# A nanobody against an IclR-ED domain

The surface that this nanobody covers is a mixture of helices, strands and loops, where leucines and aromatic rings lie among glutamates and arginines. It belongs to an IclR-ED domain-containing protein from Pseudomonadota. Every structure here is a computed model, and every statement about binding comes from prediction rather than measurement.

Target sequence: MDAVEIAAQHMKALSQRHAVSGGVAIWTDRGPTLVRWYRSAYFSVNPLALGDTLPIDNTACGLVFQAFLPKATVDAARKVQPAHFRGSPPAKSLLDQVRNERWSEMTSHLLSNVTGQAAPVFDAQREIVCVMTTVADLGQLRSEDERRALFHEASLVNQATGGRIVDGEGGDAID

Starting nanobody: QVQLVESGGGLVQPGRSLRLSCAASGYIIRYSSMAWYRQAPGKQRELVASILSGGITEYADSVKGRFTISRDNGKNTVYLQMNSLKPEDTAVYYCNVGVRNYWGQGTQVTVSS

Predicted structure:
């Protein structure tokens, strides 16, 4: 089963359990492109649709791709996106943090009153394949489980694809 | 490595105020959500307040209107202003950043007459 299909199964289940819409984006020459999108039964405000190209700048999804793709690849796609999608490229410190955390959160100017979350999916060669992403209503206090749900699902997907990096958790104590 | 240090707790009378601080190092708080949690003896940890990377704040119903979460990105510090304190607010208060398990050691708040 390829990485996009594994990620999509997790995103479908996540959006059924929580008040979020979510899906899977792949990189194209126009930037992040939604190839799976699942609308929340509990959250009706959502301007995104299957097949939409997301802004590279000022979105959680775009930020993850910028952290893990070559800068030249990102810059080429940024040049072909509509002018109203463009923002300032992120600071190196932000990209470094996203690389370390393998997660991002951002309030999107294009999606007023929602927050975007995103996490990368890697293959067994540690190359980024796609991004799991959600949008959620900012107007409600969320449980700890809801706030962390995407991060948890992305960890499971990366275990299944062979893309998981074992940091200090299971290091020398297991091997 | 990420460190979070809470401070500002203490013993106060009901109706008084305290301001908690959480200083972060090894983590840039501007780019993430921050939250305050509390845990009273014998109880589960509960979310008190959160502030998202875009500045939007959320509060538990029990503290809404009395507590204010804020941050100073220049000092890499998040705050919890606690007004009109009640005995029910007595707990160890912890800050948390992002979605990983980065927690501080906590600061004790005791509200008693």
């Amino acid at each position: 089963m390829d990485a996009v299909e594994i990620a999509a199964q997790h995103m479908k289940a996540l959006s059924q359990r929580h008040a979020v819409s979510g899906g899977v984006a792949i990189w194209t020459d126009r930037g992040p492109t939604l190839v799976r999108w699942y609308r929340s039964a509990y959250f009706s405000v959502n301007p995104l649709a299957l097949g939409d190209t997301l802004p590279i700048d000022n979105t959680a999804c775009g930020l993850v791709f910028q952290a893990f793709l070559p800068k030249a690849t990102v810059d080429a796609a940024r040049k072909v996106q509509p002018a109203h999608f463009r923002g300032s490229p992120p600071a190196k410190s932000l990209l470094d943090q996203v690389r370390n955390e393998r997660w991002s959160e951002m309030t999107s100017h294009l999606l007023s009153n929602v927050t975007g979350q995103a996490a990368p999916v890697f293959d067994a060669q540690r190359e980024i394949v796609c991004v799991m992403t959600t949008v959620a209503d900012l107007g409600q206090l969320r449980s700890e489980d809801e706030r962390r749900a995407l991060f948890h699902e992305a960890s499971l997907v990366n275990q299944a694809t062979g893309g998981r990096i074992v940091d200090g958790e299971g290091g020398d104590a297991i091997d | 490595q990420v460190q979070l240090v809470e401070s500002g707790g203490g013993l106060v009378q009901p109706g008084r105020s305290l301001r908690l601080s959480c200083a972060a190092s090894g983590y840039i708080i501007r780019y993430s959500s921050m939250a305050w949690y509390r845990q009273a003896p014998g109880k589960q940890r509960e979310l008190v307040a959160s502030i998202l990377s875009g500045g939007i704040t959320e509060y538990a119903d029990s503290v809404k209107g009395r507590f204010t979460i804020s941050r100073d990105n220049g000092k890499n510090t998040v705050y919890l202003q606690m007004n009109s304190l009640k005995p029910e607010d007595t707990a160890v208060y912890y800050c948390n950043v992002g979605v990983r398990n980065y927690w501080g050691q906590g600061t004790q708040v005791t509200v008693s007459s």

Residues are numbered sequentially along each chain, without an antibody numbering scheme. All replacements are in the nanobody. Each variant is made from, and compared with, the parent sequence, meaning the best design up to that point.

## The three binding loops

What Tyr31Leu + Val99Ile + Arg100Ile is predicted to do to binding is reduce it sharply. In the parent, CDR1's Tyr31 rests on target Leu94, while in CDR3 Val99 lies against target Trp103, Arg148 and Phe151, and Arg100 forms a salt bridge with target Glu101. Isoleucine cannot supply that charge pair, a plausible cost, but the variant has no reliable model to show it.

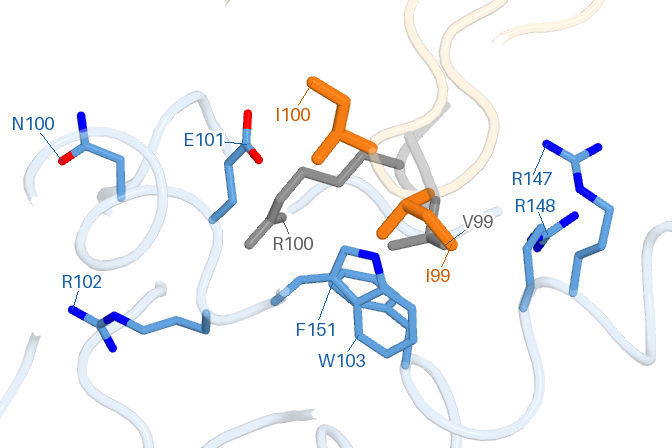
Val99Ile and Arg100Ile near target Glu101, Trp103 and Phe151, with old side chains gray, new ones orange and target residues blue. Throughout, dashed lines are the polar contacts of just the one model drawn; the discussion ignores those that don't recur across predictions.

Ser32Ile + Leu52Arg + Ser53Leu is expected to weaken the association greatly. The parent's serines only graze the target strand around Glu105, and its Leu52 meets target Leu138. The variant cannot be placed with confidence; it may suffer from extra bulk beside the strand and a charge at a hydrophobic contact.

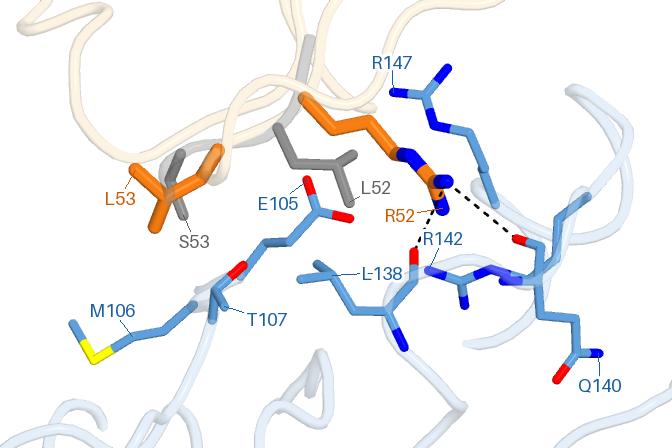
Leu52Arg and Ser53Leu beside target Glu105, Thr107 and Leu138.

In the presence of Ala35Asn + Leu52Asp + Gly54Glu, modelled binding appears diminished. Asn35 gains a hydrogen bond to target Arg147 and Glu54 reaches target Thr107, but the polar Asp52 nearly loses touch with target Leu138. The nanobody's Ser33 also loses its backbone hydrogen bond to target Glu105, and its Leu47 leaves target Leu141. These losses seem to outweigh the gains.

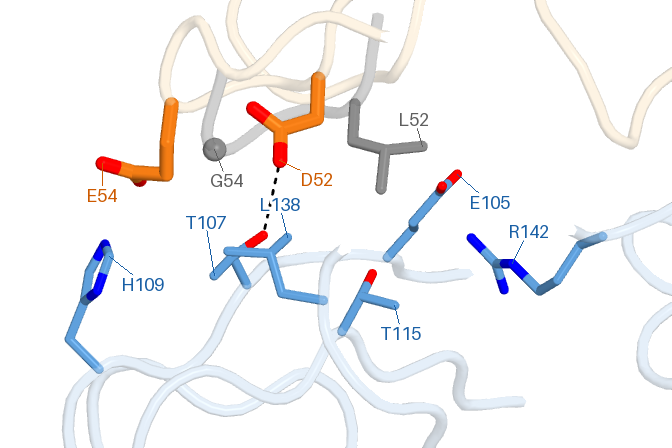
Leu52Asp and Gly54Glu near target Thr107 and Leu138.

For Tyr31Ala + Ser33Asp + Ser50Ala, predicted binding is much lower. No dependable complex emerges. Alanine removes the ring that covers target Leu94, and aspartate puts a negative charge where Ser33 hydrogen-bonds to target Glu105, which probably repels it. Ser50 only brushes target Leu141 in the parent.

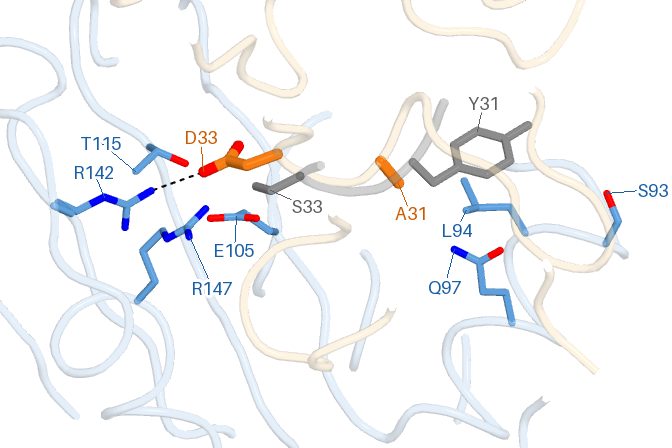
Ser33Asp and Tyr31Ala with target Leu94 and Glu105.

## The strand and the neighbouring helices

What Arg30Ala + Leu52Phe + Ser53Thr does to computed binding is improve it. Phe52 keeps the contact with target Leu138 using a broader hydrophobic face, and Thr53 hydrogen-bonds to the backbone of target Thr107, which serine barely reached. Position 30 has no lasting contact before or after. Elsewhere, the nanobody's Tyr31 gains target Ser93 and Gln97, while its Ile28 and Glu58 give up some packing. The CDR2 pair offers the likeliest explanation, and all three replacements are carried forward.

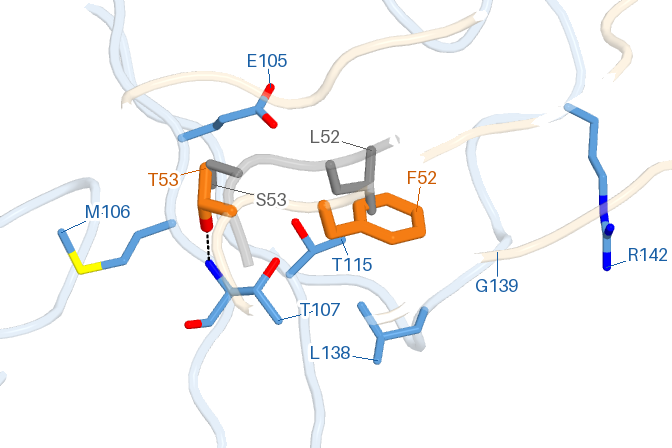
Leu52Phe and Ser53Thr beside target Thr107 and Leu138.

Relative to this parent, Tyr27Phe + Tyr31Leu + Gly98Pro is predicted to weaken the association severely. Packing actually spreads: Phe27 adds target Trp103, Leu31 adds target Leu63, and Pro98 meets target Arg147. However, Tyr31's hydrogen bond to target Ser93 disappears, as do the salt bridge from nanobody Arg45 to target Glu144 and hydrogen bonds from nanobody Glu58 and Val99. The added packing apparently cannot repay the lost polar links.

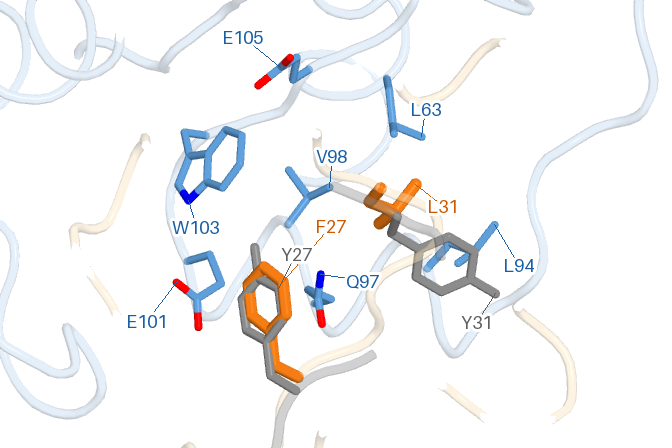
Tyr31Leu and Tyr27Phe among target Leu94, Gln97, Glu101 and Trp103.

With Ile28Leu + Thr53Gly + Arg100Ala, predicted binding appears greatly diminished, and the nanobody's position is uncertain. Ile28 bonds to target Gln97 through its backbone, which leucine could in principle preserve. The likelier costs are Thr53's side chain, hydrogen-bonded to the target strand, and Arg100's salt bridge with target Glu101.

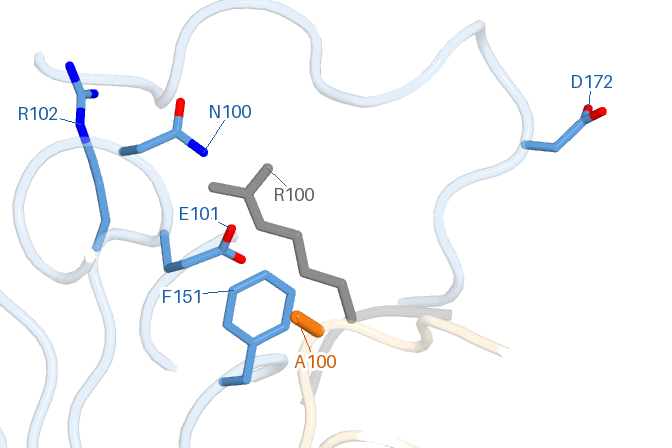
Arg100Ala near target Asn100, Glu101 and Phe151.

For Tyr31Arg + Gly54Ser, computed binding is far lower. Tyr31 in the parent lies across target Ser93, Leu94 and Gln97, an uncharged patch that may suit a flat ring better than a flexible cation. Gly54 only skims target Thr107. Without a trustworthy model, the two effects cannot be separated.

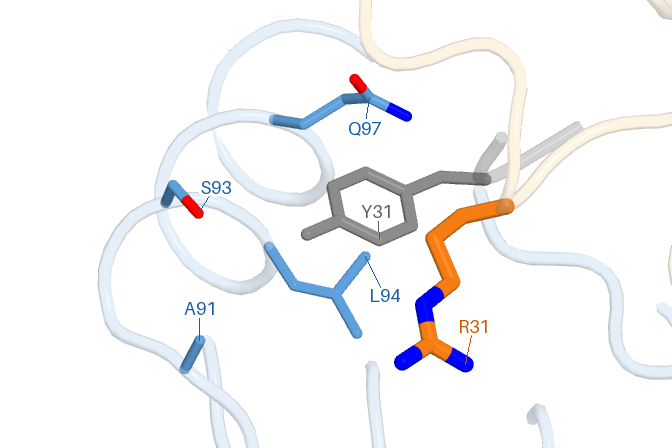
Tyr31Arg facing target Ser93, Leu94 and Gln97.

## CDR2 and the target's loops

What Gly54Asn + Ile56Gly + Glu58Lys is predicted to do to binding is improve it. Asn54 lies against target Thr107 and hydrogen-bonds to it through its own backbone, while Gly56 gives up isoleucine's contact with target Leu138. Where Glu58 bonded to the backbone of target Gly139, Lys58 bonds to those of both Gly139 and Leu141, despite the like charge of target Arg147 nearby. The whole nanobody shifts, and its Tyr31 trades target Ser93 and Gln97 for Met106. The gain may come from this new seating, and all three replacements join the parent sequence.

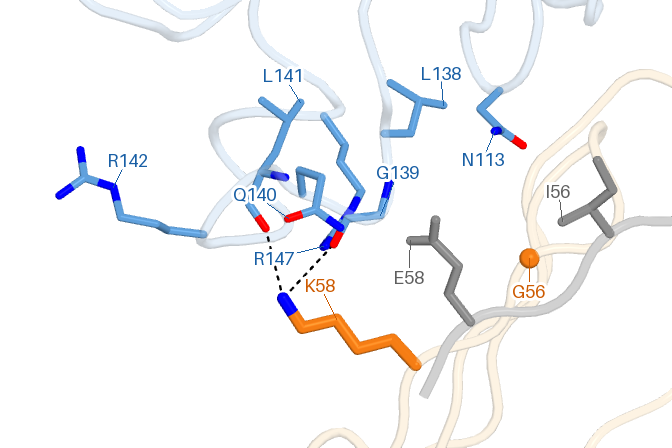
Glu58Lys and Ile56Gly near target Leu138, Gly139, Leu141 and Arg147.

Tyr31Met + Thr53Ile + Asn54Glu is expected to weaken the association greatly. In the shifted parent, Thr53 fits against target Glu105 and Met106 and hydrogen-bonds to Thr107. Isoleucine keeps the branched shape but lacks the hydroxyl, a plausible loss. The variant, whose placement is unresolved, also charges position 54 and removes Tyr31's ring from target Leu94 and Met106.

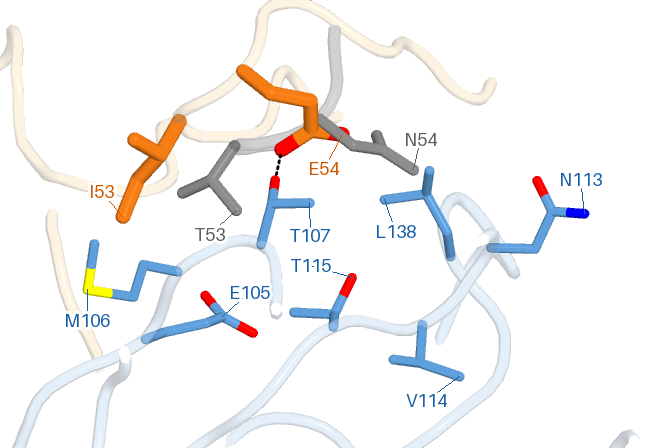
Thr53Ile and Asn54Glu along target Glu105, Met106 and Thr107.

## CDR3 and the contacts around it

In the presence of Tyr27Asn + Thr53Tyr + Arg100Ile, modelled binding appears sharply diminished. The parent's Tyr27 covers target Gln97 and Glu101, and its Arg100 now pairs with both Glu101 and Asp167 of the target. The variant removes that ring and that charge, and tyrosine may be too large for Thr53's place on the strand. No credible complex is found.

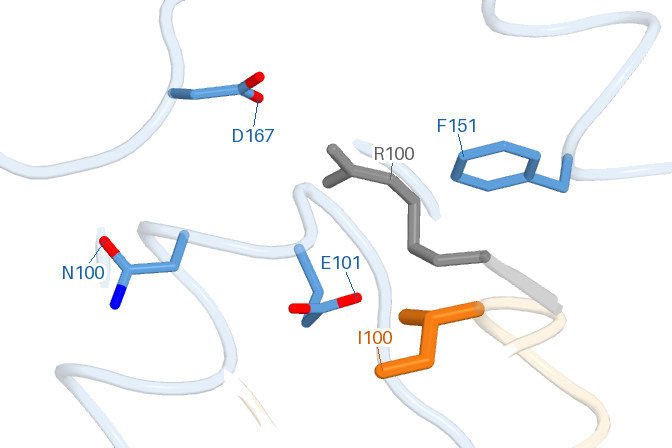
Arg100Ile, laid onto the parent's pose, near target Glu101 and Asp167.

For Tyr31Lys + Gly98Trp + Val99Glu, predicted binding is much lower, with no settled orientation. Glutamate puts a charge where Val99 meets the rings of target Trp103 and Phe151, and lysine does likewise beside target Leu94. Tryptophan may also crowd a spot where Gly98 just reaches target Arg148.

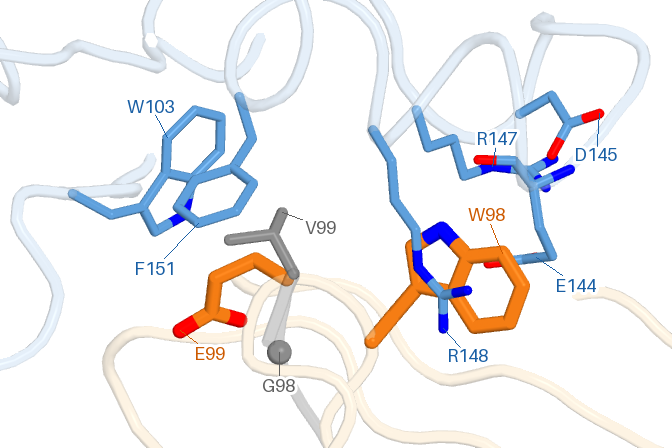
Gly98Trp and Val99Glu, laid onto the parent's pose, near target Trp103, Arg148 and Phe151.

What Ser32Gly + Arg100Asn + Tyr102Leu does to computed binding is reduce it steeply. Target Glu101 receives a salt bridge from the parent's Arg100 and a hydrogen bond from its Tyr102. Asparagine lacks the charge and leucine the hydroxyl, so both links are presumably lost, though the model is too uncertain to tell. Ser32 has only a glancing contact with target Glu105.

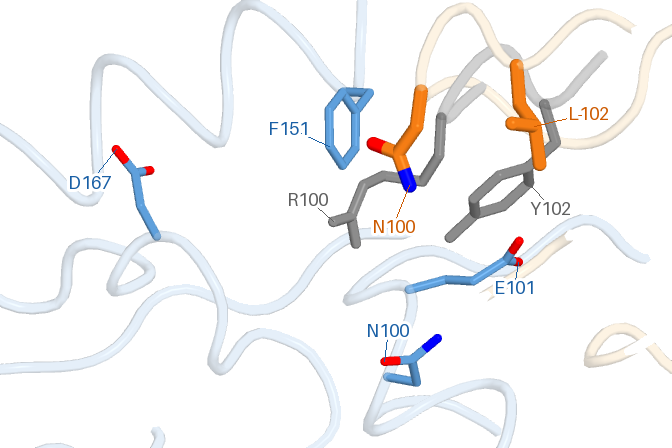
Arg100Asn and Tyr102Leu beside target Glu101 and Asp167.

Phe52Gly + Thr53Gly + Tyr102Ala is predicted to weaken the association drastically. The parent's Phe52 spans target Leu138, Gly139 and Arg147, with Thr53 holding the strand next to it. Two glycines remove those side chains and probably loosen CDR2, while alanine cannot make Tyr102's hydrogen bond to target Glu101. The variant has no convincing placement.

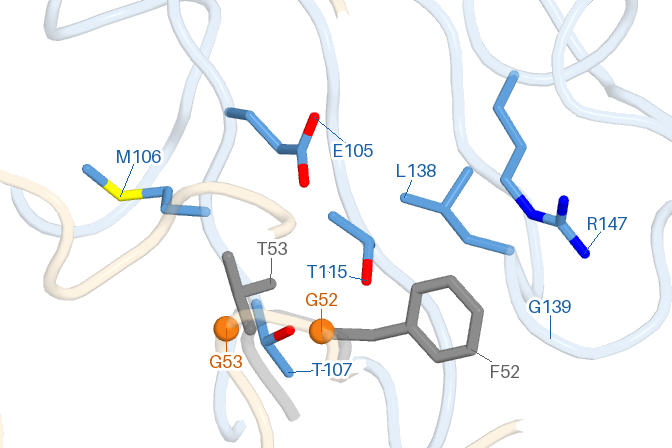
Thr53Gly and Phe52Gly, laid onto the parent's pose, near target Thr107, Leu138 and Arg147.

## The hydrophobic patches and their margins

With Tyr31Asp + Phe52Trp, expected binding appears greatly diminished. Aspartate is a poor chemical match for target Leu94 and Met106, which Tyr31 covers. Tryptophan might overfill Phe52's site at target Leu138, but with no firm model, and the tyrosine gone too, its effect is unknown.

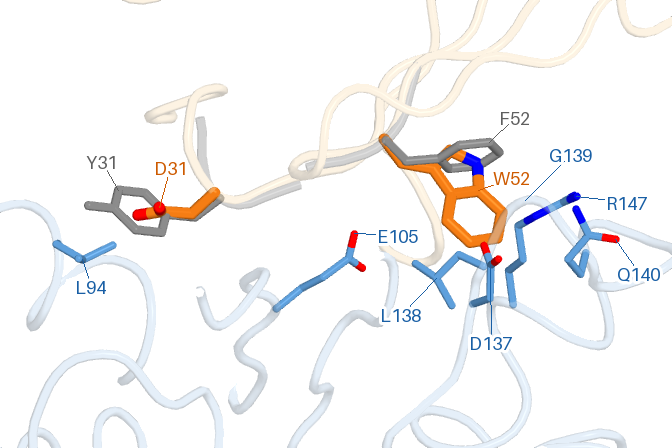
Phe52Trp and Tyr31Asp, laid onto the parent's pose, with target Leu94 and Leu138.

For Gly26Gln + Ser50Ala, predicted binding is far lower, and the complex is poorly defined. The contacts do not explain this, since Gly26 and Ser50 make only marginal approaches to target Gln97 and Glu144, respectively. Either might instead support the shape of its loop.

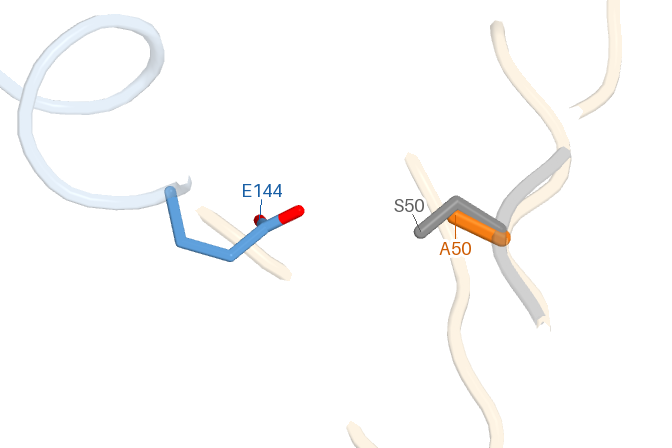
Ser50Ala, laid onto the parent's pose, near target Glu144.

What Met34Ser + Val99Ile is predicted to do to binding is improve it. Ile99 keeps valine's contacts with target Trp103, Arg148 and Phe151, extends to Glu101, and makes a backbone hydrogen bond to Arg148. Position 34 stays clear of the target. The nanobody's Tyr27 gains a hydrogen bond to target Glu101, while its Lys58, Asn96 and Arg100 lose hydrogen bonds. Isoleucine plausibly fills the site better, although an indirect effect of Ser34 is possible, and both are carried forward. The very first variant also contained Ile99, which suggests that its accompanying replacements were the trouble there.

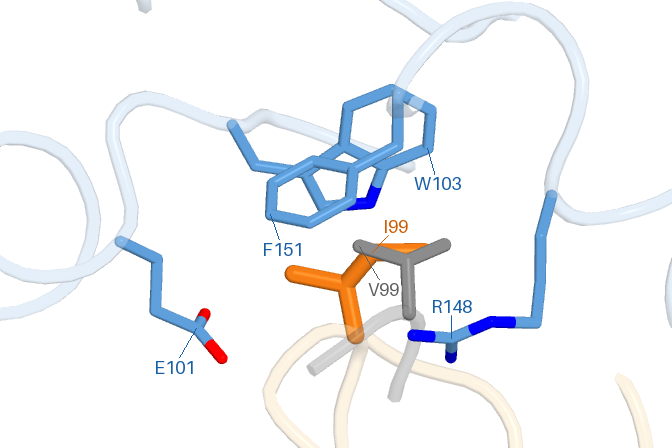
Val99Ile among target Glu101, Trp103, Arg148 and Phe151.

Relative to this parent, Tyr31Leu + Phe52Glu + Asn54Thr is expected to weaken the association greatly. Glu52 forms a salt bridge with target Arg142 but abandons Leu138 and Gly139. Leu31 keeps target Leu94 and loses Met106, and Thr54 moves from target Thr107 and Asn113 to Thr115 and Leu138. The nanobody's Ser33 exchanges its hydrogen bonds to target Glu105 for one to Arg147. The new charge pair seems a poor substitute for the hold on the strand and the hydrophobic patches.

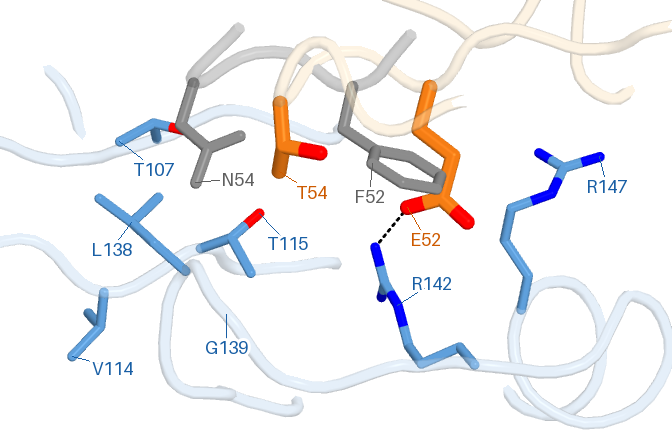
Asn54Thr and Phe52Glu near target Thr107, Leu138 and Arg142.

## What the target asks of a binder

The best design carries Arg30Ala + Met34Ser + Leu52Phe + Ser53Thr + Gly54Asn + Ile56Gly + Glu58Lys + Val99Ile. It has a confidently modelled interface and is predicted to bind far better than the starting nanobody.

Final nanobody: QVQLVESGGGLVQPGRSLRLSCAASGYIIAYSSSAWYRQAPGKQRELVASIFTNGGTKYADSVKGRFTISRDNGKNTVYLQMNSLKPEDTAVYYCNVGIRNYWGQGTQVTVSS

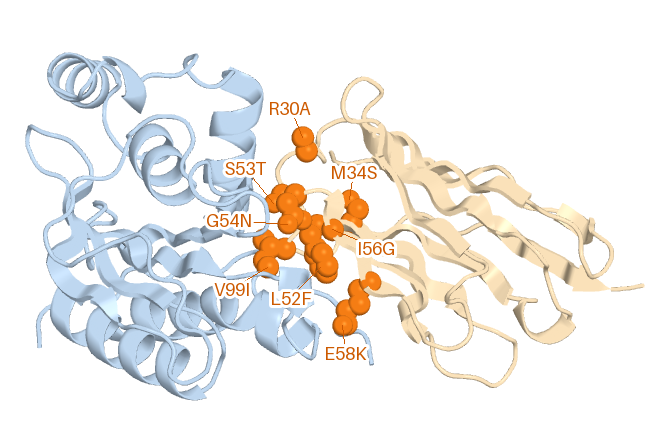
The final complex, with the target pale blue, the nanobody pale orange and side chains that differ from the start as orange spheres.

The predictions favor hydrophobic side chains at three places: Tyr31 on target Leu94 and Met106, Phe52 on target Leu138, and Ile99 against target Trp103 and Phe151. Between them, the target strand from Glu105 to Thr107 suits small, neutral hydrogen-bonding residues, here Ser33, Thr53 and Asn54. Around target Glu101, the favored nanobody residues are Tyr27, Arg100 and Tyr102, although in the final model Arg100 packs there without its salt bridge and Tyr102 bonds to target Asn100.

The predictions disfavor charges at nanobody positions 31, 52 and 99, acids facing the strand, and bulky residues or glycine at position 53. Every variant that replaces Tyr31 or Arg100 has much weaker predicted binding, and even apparently peripheral positions such as 26 and 50 call for caution. Because no replacement is tested alone, these preferences are inferences from combinations.